# Designing a minibinder against a DUF4426 protein

The target is a DUF4426 domain-containing protein from Xanthomonadaceae, possibly one domain of it: MRKMPLSLALLLAACGSPPPQRRWLDRTGHAVRAANEDPTHGIRGHFVLMVRSIGQRHDLGYLNSETDYRHQTNLTIAMKTATMRQVAKRLGVEPGQLRGRRLVVLGQAQRMRIAFIDGQGRPTGKYYCQTHVRVEHPTLVEFAPD

The starting design is a 70-residue minibinder: MPKIKEEDGVYYLIYGPGIRMIFPDDLPLRFILRLARKDVKYFEEKGERELAEAARRIAREIRRLIRRRR

Backbone model:
Amino acid sequence: MRKMPLSLALLLAACGSPPPQRRWLDRTGHAVRAANEDPTHGIRGHFVLMVRSIGQRHDLGYLNSETDYRHQTNLTIAMKTATMRQVAKRLGVEPGQLRGRRLVVLGQAQRMRIAFIDGQGRPTGKYYCQTHVRVEHPTLVEFAPD
Amino acid sequence: MPKIKEEDGVYYLIYGPGIRMIFPDDLPLRFILRLARKDVKYFEEKGERELAEAARRIAREIRRLIRRRR
């Protein structure tokens, strides 16, 4: 059973200070930086992102702010697939149509340490970080104005 | 104390220690006001009286900013 959305070979440098940021449309770099400043508690807020990729693993769905979710400025919105369907229904779209839409999500951005896994499924002792906002209620997601 | 800070293209709505709301500065202030008002209701429903009062103060401050930009 995997708690992490994906096993990827990102280097540990992603756990460090937030990268220098140019202005981003959805400002996800600021959320990642804020969560890194207090990794034990994370940061609560309204998070704006453009959904550039959508992932699914078992009963979990992921909305990512970057095409490559391993990117150090990526913000992942994680929810059960049932919740994602309820979000989509409430917003009047199909779940796949959330891709390319700008969303506002109320929640807590939490830094997560994810282990690198070798070709036999064993931890390598190396880690990378992702920043997740967990959503447990569909009302916590709205379309952001363009 | 609850306050609004603007820095580097982002609004910070600071409700308390470890609790701040982060918005890009290109969102309409009326939209941010709507979210702050939802936060009042959300905190009231969870029994978080002090956070609800902080959200009310923030909502009033946003209304003042909207009026000043007219």

The site spans the target's strand residues Ile43 to Val48, Arg102, Val104, Leu106 and Glu142, helical residues including His30 and Arg33, and loop residues including Arg27 and Pro145. The binder meets it mainly with its third strand, the following loop and its first helix.

All structures and binding effects here are computed, not measured. Each mutant is compared with the reference, the best design so far. Target residues are marked as such; all others are the binder's.

## 1. Positions 22 and 38

Checked computationally, valine in place of Ile22 with glutamate in place of Lys38 looks like a downgrade. In the reference, Ile22 rests against target Ile43, and Lys38 forms a salt bridge with target Glu142. The mutant has no reliable pose. A shorter side chain and charge repulsion could each be responsible.

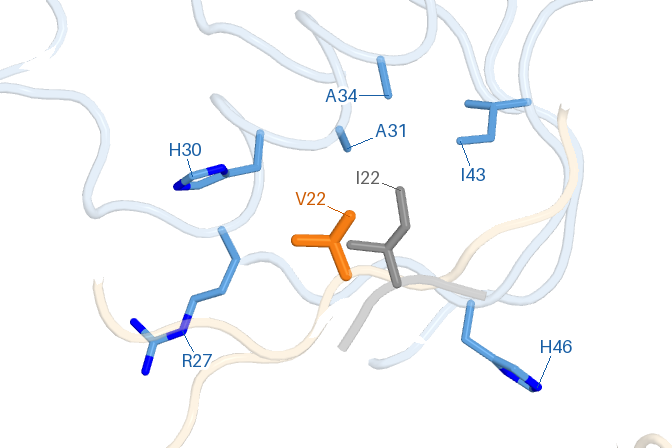
Valine in place of Ile22 near target Ile43 and His46, with the old side chain gray, the new one orange and target residues blue. Throughout, dashed lines are the polar contacts of just the one model drawn; some don't hold up in repeat predictions, and the text doesn't count them.

## 2. Positions 35 and 42

The changes are phenylalanine in place of Leu35 and tryptophan in place of Tyr42, and the predicted verdict is strongly destabilizing for binding. Leu35 lies against target His46, while Tyr42 only grazes target Arg44. Both helix residues grow, possibly crowding the interface, but no dependable pose emerges to show it.

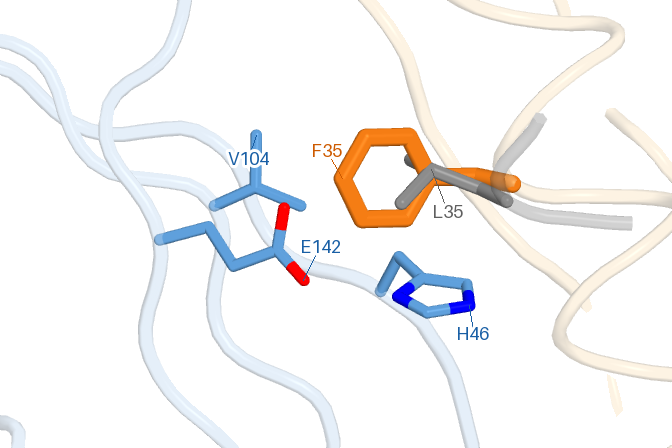
Phenylalanine in place of Leu35, with target His46, Val104 and Glu142.

## 3. Positions 12 and 28

With isoleucine in place of Tyr12 and glycine in place of Pro28, affinity is estimated to be lower than the reference's. Tyr12, on the second strand, brushes target His30 and Arg33; Pro28 sits against target Pro145. The mutant's placement is uncertain. Glycine may loosen a loop that proline holds rigid.

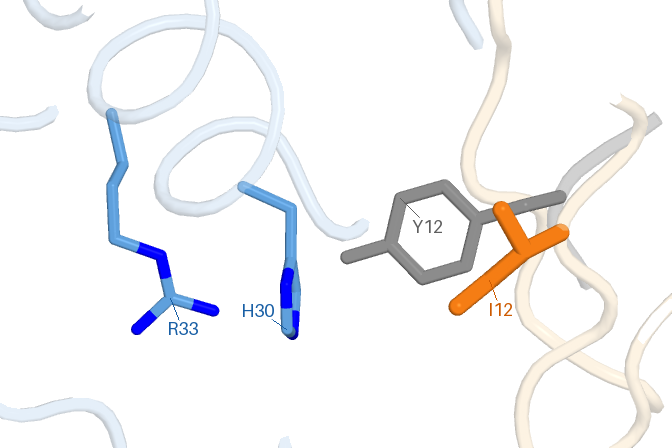
Isoleucine in place of Tyr12, overlaid on the earlier pose, with target His30 and Arg33.

## 4. Positions 12 and 35

For the binder carrying threonine in place of Tyr12 and tryptophan in place of Leu35, predicted association is strongly disfavored. No clear binding mode remains. Tryptophan may fit poorly where leucine meets target His46, but the loss of the Tyr12 ring could also matter.

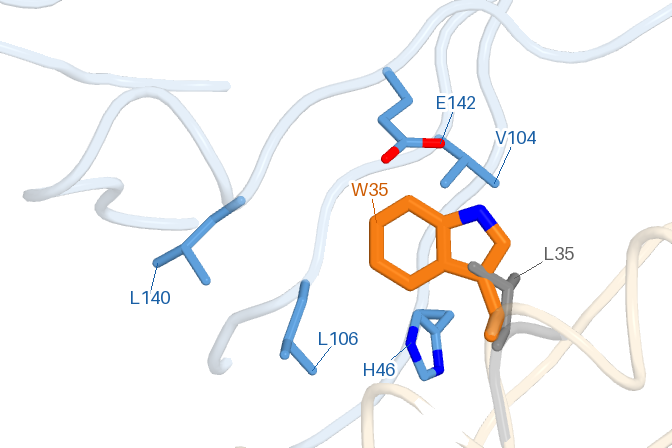
Tryptophan in place of Leu35, with target His46, Val104, Leu106 and Glu142.

## 5. Positions 10 and 35

Putting leucine in place of Val10 and serine in place of Leu35 shifts predicted binding sharply for the worse. Val10 contacts target Arg27 and His30 from the second strand. Leucine changes that fit, and serine may be too short to reach target His46. Without a trustworthy pose, neither explanation can be checked.

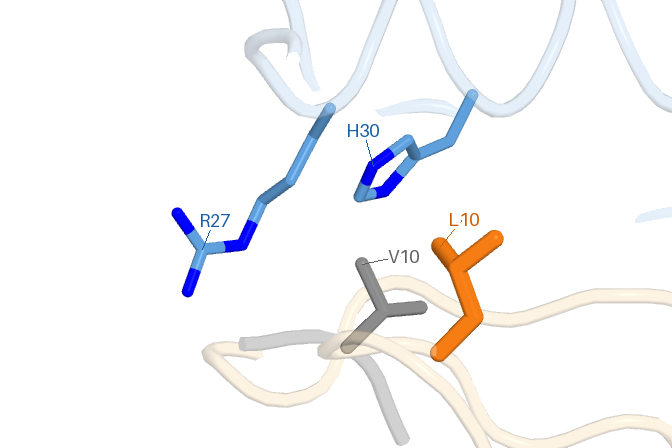
Leucine in place of Val10, with target Arg27 and His30.

## 6. Positions 28 and 43

In the calculation, tyrosine in place of Pro28 with tyrosine in place of Phe43 looks like a major downgrade. The mutant has no settled position on the target. Phe43 hardly reaches target Arg44, so replacing the proline that meets target Pro145 is the likelier cause, though the effects are not separated.

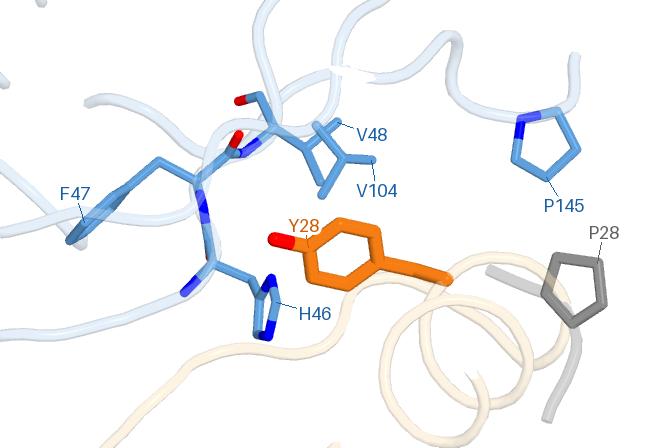
Tyrosine in place of Pro28, overlaid on the earlier pose, with target Val48, Val104 and Pro145.

## 7. Position 43

The change is histidine in place of Phe43, and the computed verdict is destabilizing for binding. Either ring makes only glancing contact with target Arg44, so the contacts do not explain the loss.

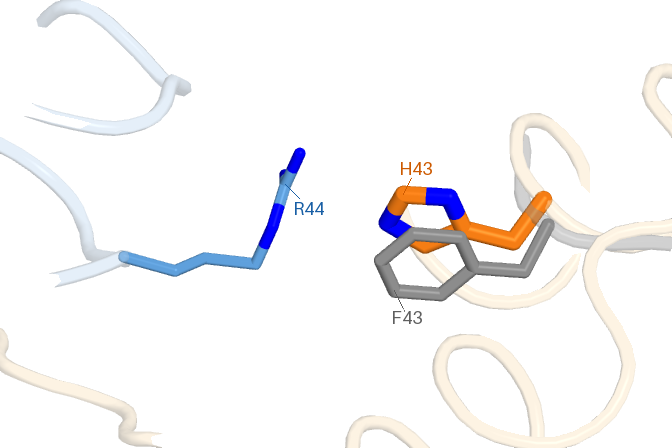
Histidine in place of Phe43 near target Arg44, with the old binder overlaid on the new pose.

## 8. Position 27

With asparagine in place of Leu27, estimated affinity falls far below the reference's. This loop leucine leans on target Pro145, and without it no reliable pose is found. A polar amide is probably a poor partner for proline's hydrocarbon ring.

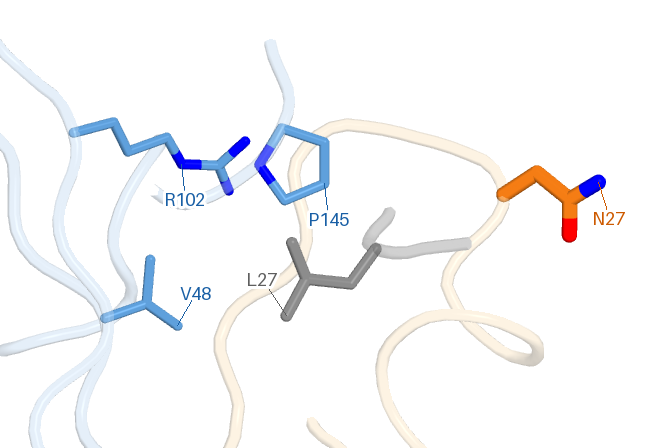
Asparagine in place of Leu27, overlaid on the earlier pose, with target Val48, Arg102 and Pro145.

## 9. Positions 23 and 31

For the binder with leucine in place of Phe23 and glutamine in place of Phe31, modelled association is disfavored. Phe23 meets target His46 from the strand, and Phe31 covers target Val104 and Pro145 from the helix. The mutant's pose is unresolved, plausibly because it gives up broad aromatic surfaces.

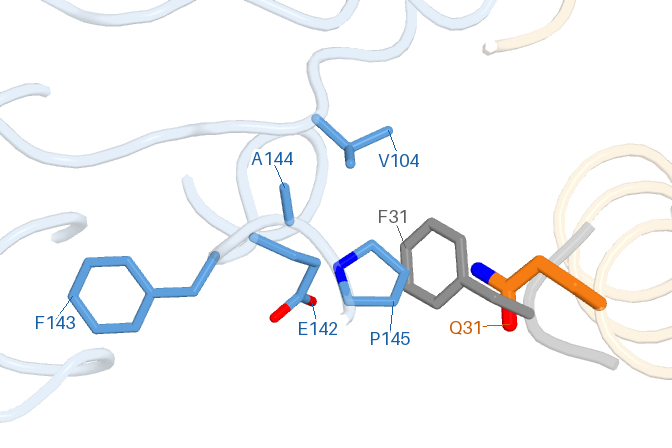
Glutamine in place of Phe31, with target Val104, Ala144 and Pro145.

## 10. Position 28

Isoleucine in place of Pro28 moves predicted binding in a strongly unfavorable direction. No dependable pose survives this single mutation. Since isoleucine is also nonpolar, the contact with target Pro145 seems to need proline's particular shape or backbone restraint.

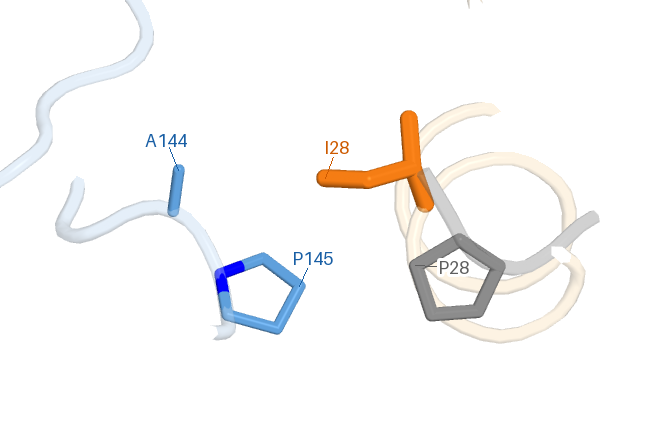
Isoleucine in place of Pro28, overlaid on the earlier pose, with target Ala144 and Pro145.

## 11. Positions 27 and 49

Tested by computation, isoleucine in place of Leu27 with lysine in place of Arg49 looks like a wash. Ile27 keeps the contact with target Pro145 and adds target Arg102, while neither residue at 49 steadily touches the target. Contacts gained elsewhere bring no net benefit. Position 27 apparently tolerates a similar hydrophobe. The starting design remains the reference.

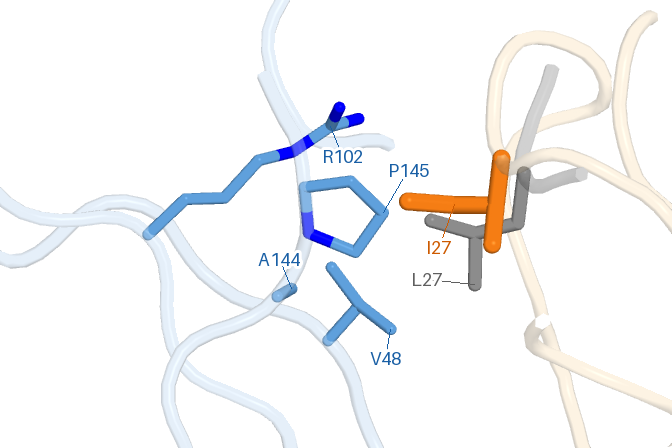
Isoleucine in place of Leu27, with target Val48, Arg102 and Pro145.

## 12. Positions 21 and 22

The changes are serine in place of Met21 and phenylalanine in place of Ile22, and the predicted verdict is strongly stabilizing for binding. Where Ile22 reaches only target Ile43, Phe22 nestles among target His30, Ala31, Ala34, Ile43 and Phe47, and forms a backbone hydrogen bond with target His46. Ser21 gives up methionine's packing on target Arg44 and Gly45, but stays against target His46 and hydrogen-bonds to its backbone. Gly18 also gains a backbone bond with target Arg44.

The ring seems to fill a largely nonpolar pocket while the strands pair more closely, though neither mutation can be credited alone. This mutant becomes the reference.

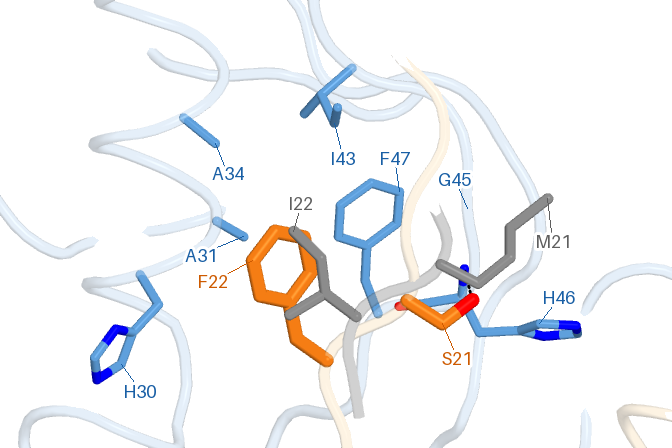
Serine in place of Met21 and phenylalanine in place of Ile22, with target His30, Ala31, Ala34, Ile43, His46 and Phe47.

## 13. Position 20

With tyrosine in place of Arg20, affinity is estimated to be much lower than the reference's. Tyr20 keeps the backbone hydrogen bond with target Arg44 and adds one with target Gly45, but loses the packing against target Ile43. The salt bridge from Glu48 to target Arg44 also disappears. The rigid ring may sit badly on this strand.

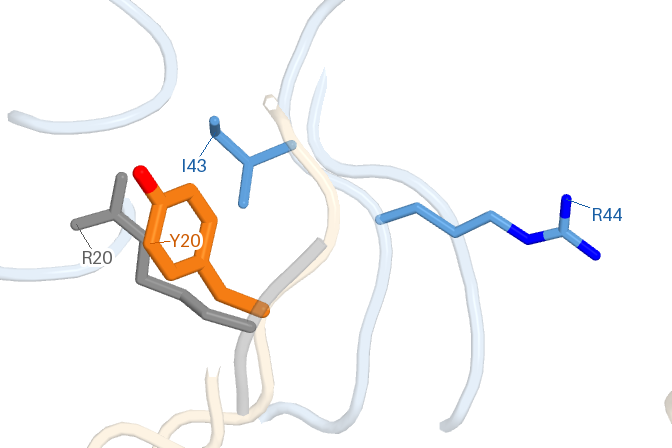
Tyrosine in place of Arg20, with target Ile43 and Arg44.

## 14. Positions 35 and 51

For the binder carrying lysine in place of Leu35 and proline in place of Leu51, predicted association is favored over the reference. Lys35 still lies against target His46, and trades leucine's contact with target Val104 for a salt bridge with target Glu142. In the second helix, Pro51 loses leucine's faint contact with target Arg44. Lysine's long stem and charged tip appear to suit this partly polar spot, but proline may contribute too. Both mutations enter the reference.

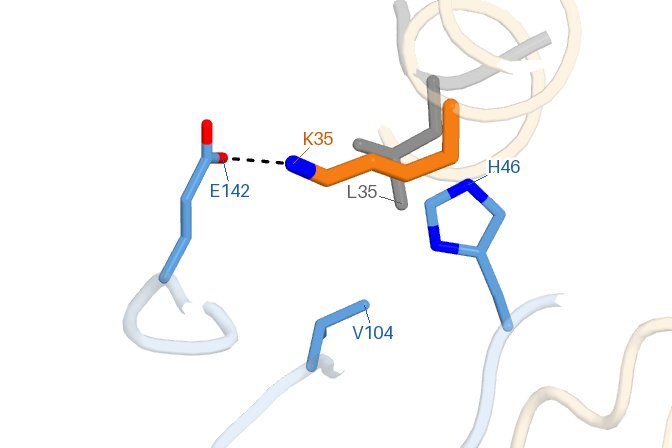
Lysine in place of Leu35, with target His46, Val104 and Glu142.

## 15. Position 35

Glutamine in place of Lys35 leaves predicted binding about where it was. Gln35 holds the contact with target His46 without the salt bridge, and Phe31 picks up target Ala144. The charge therefore seems dispensable, and a slender side chain with a polar end may be enough. The reference keeps lysine.

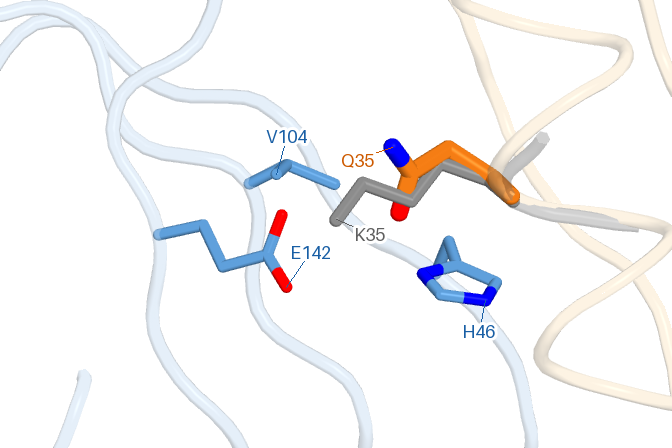
Glutamine in place of Lys35, with target His46, Val104 and Glu142.

## 16. Positions 23 and 27

By calculation, leucine in place of Phe23 with alanine in place of Leu27 looks like a severe downgrade. In the reference both residues touch target Val48, with Phe23 also on target His46 and Leu27 on target Pro145. Shrinking both probably hollows out this patch, and the mutant cannot be placed with confidence.

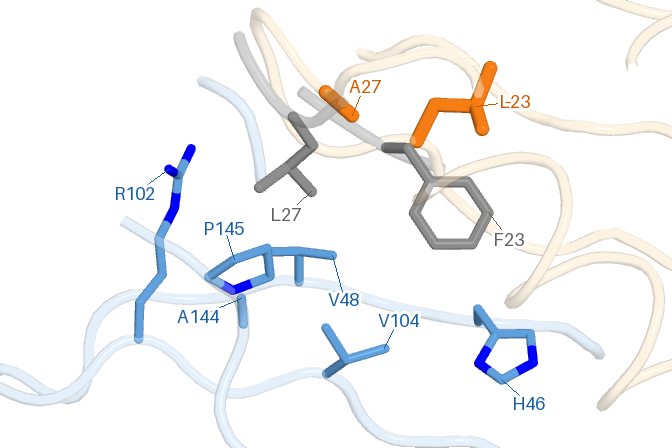
Leucine in place of Phe23 and alanine in place of Leu27, overlaid on the earlier pose, with target His46, Val48 and Pro145.

## 17. Positions 19 and 23

The changes are glutamate in place of Ile19 and alanine in place of Phe23, and the modelled verdict is highly destabilizing for binding. Ile19 lies along target Arg44, which could in principle pair with glutamate, but no clear pose results. Losing the ring over target His46 and Val48 is a plausible cause, although Phe23 is never changed alone.

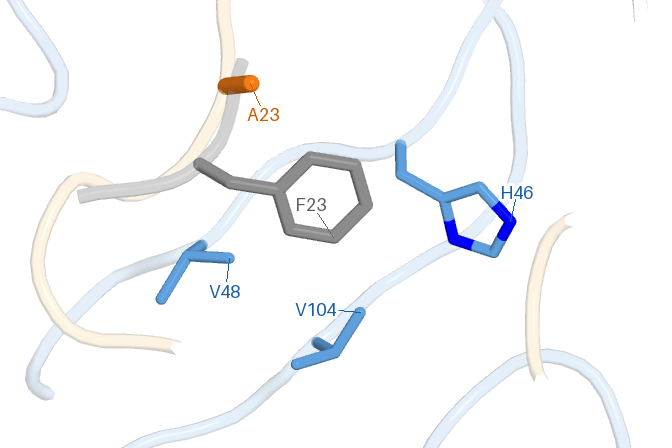
Alanine in place of Phe23, overlaid on the earlier pose, with target His46, Val48 and Val104.

## 18. Positions 10 and 19

With lysine in place of Val10 and phenylalanine in place of Ile19, estimated affinity is below the reference's. Phe19 extends the contact from target Arg44 to target Gly45 and Leu106. Lys10, however, loses target Arg27 and only skims target His30, while Asp8 leaves target His30 and Pro24 leaves target Arg102. These losses may outweigh the gain, perhaps because lysine is repelled by the arginine that valine touches.

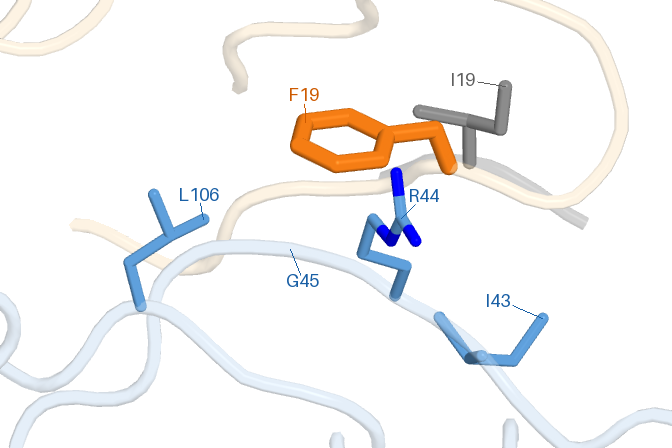
Phenylalanine in place of Ile19, with target Arg44, Gly45 and Leu106.

## 19. Position 20

For the binder with isoleucine in place of Arg20, computed association is favored over the reference. Ile20 preserves both the packing against target Ile43 and the backbone bond with target Arg44. Elsewhere, Glu7 gains contact with target His30 and a salt bridge with target Arg33. Unlike tyrosine, isoleucine is compact and branched next to the backbone, which may suit this strand and its nonpolar neighbor. The mutation is kept.

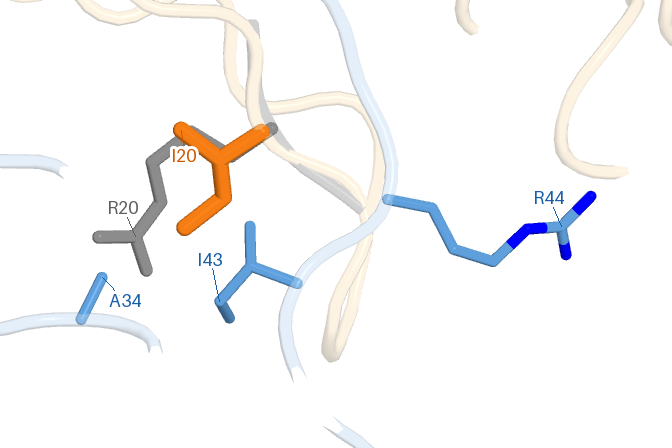
Isoleucine in place of Arg20, with target Ala34, Ile43 and Arg44.

## The resulting design

The best design carries Ile20, Ser21, Phe22, Lys35 and Pro51. It has a confidently modelled interface and is predicted to bind far better than the start.

Its sequence is: MPKIKEEDGVYYLIYGPGIISFFPDDLPLRFILRKARKDVKYFEEKGEREPAEAARRIAREIRRLIRRRR

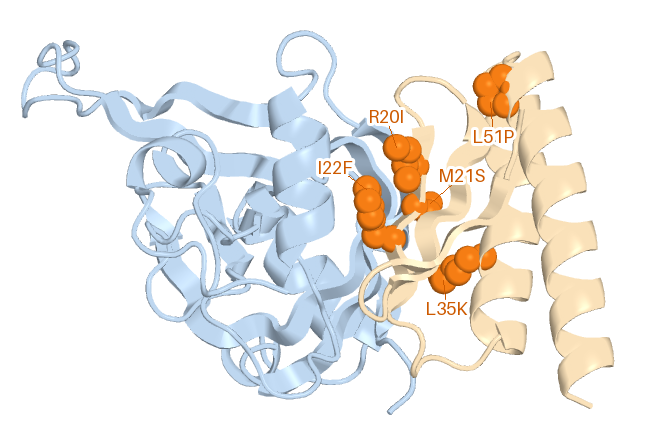
The final complex, with the target pale blue, the binder pale orange and side chains that differ from the start as orange spheres.

## What this target wants

The predictions favor a binder strand that pairs through its backbone with target Arg44 and His46. Along it, they favor isoleucine at 20 against target Ile43, and serine at 21 together with phenylalanine at 22, whose ring sits between the target's helix and strand.

They also favor nonpolar cover for target Val48, Val104 and Pro145: leucine or isoleucine at 27, proline at 28 and, on evidence from paired mutations only, phenylalanine at 23 and 31. At 35, beside target His46, lysine and glutamine do about equally well. Salt bridges to target Arg33, Arg44, Arg102 and Glu142 complete the modelled interface, though their individual value is unproven.

The clearest things to avoid are tyrosine at 20, asparagine at 27, isoleucine at 28 and histidine at 43. Aromatics or serine at 35, glutamate at 38 and replacements for Val10 or Tyr12 are also suspect, but each is seen only alongside another mutation.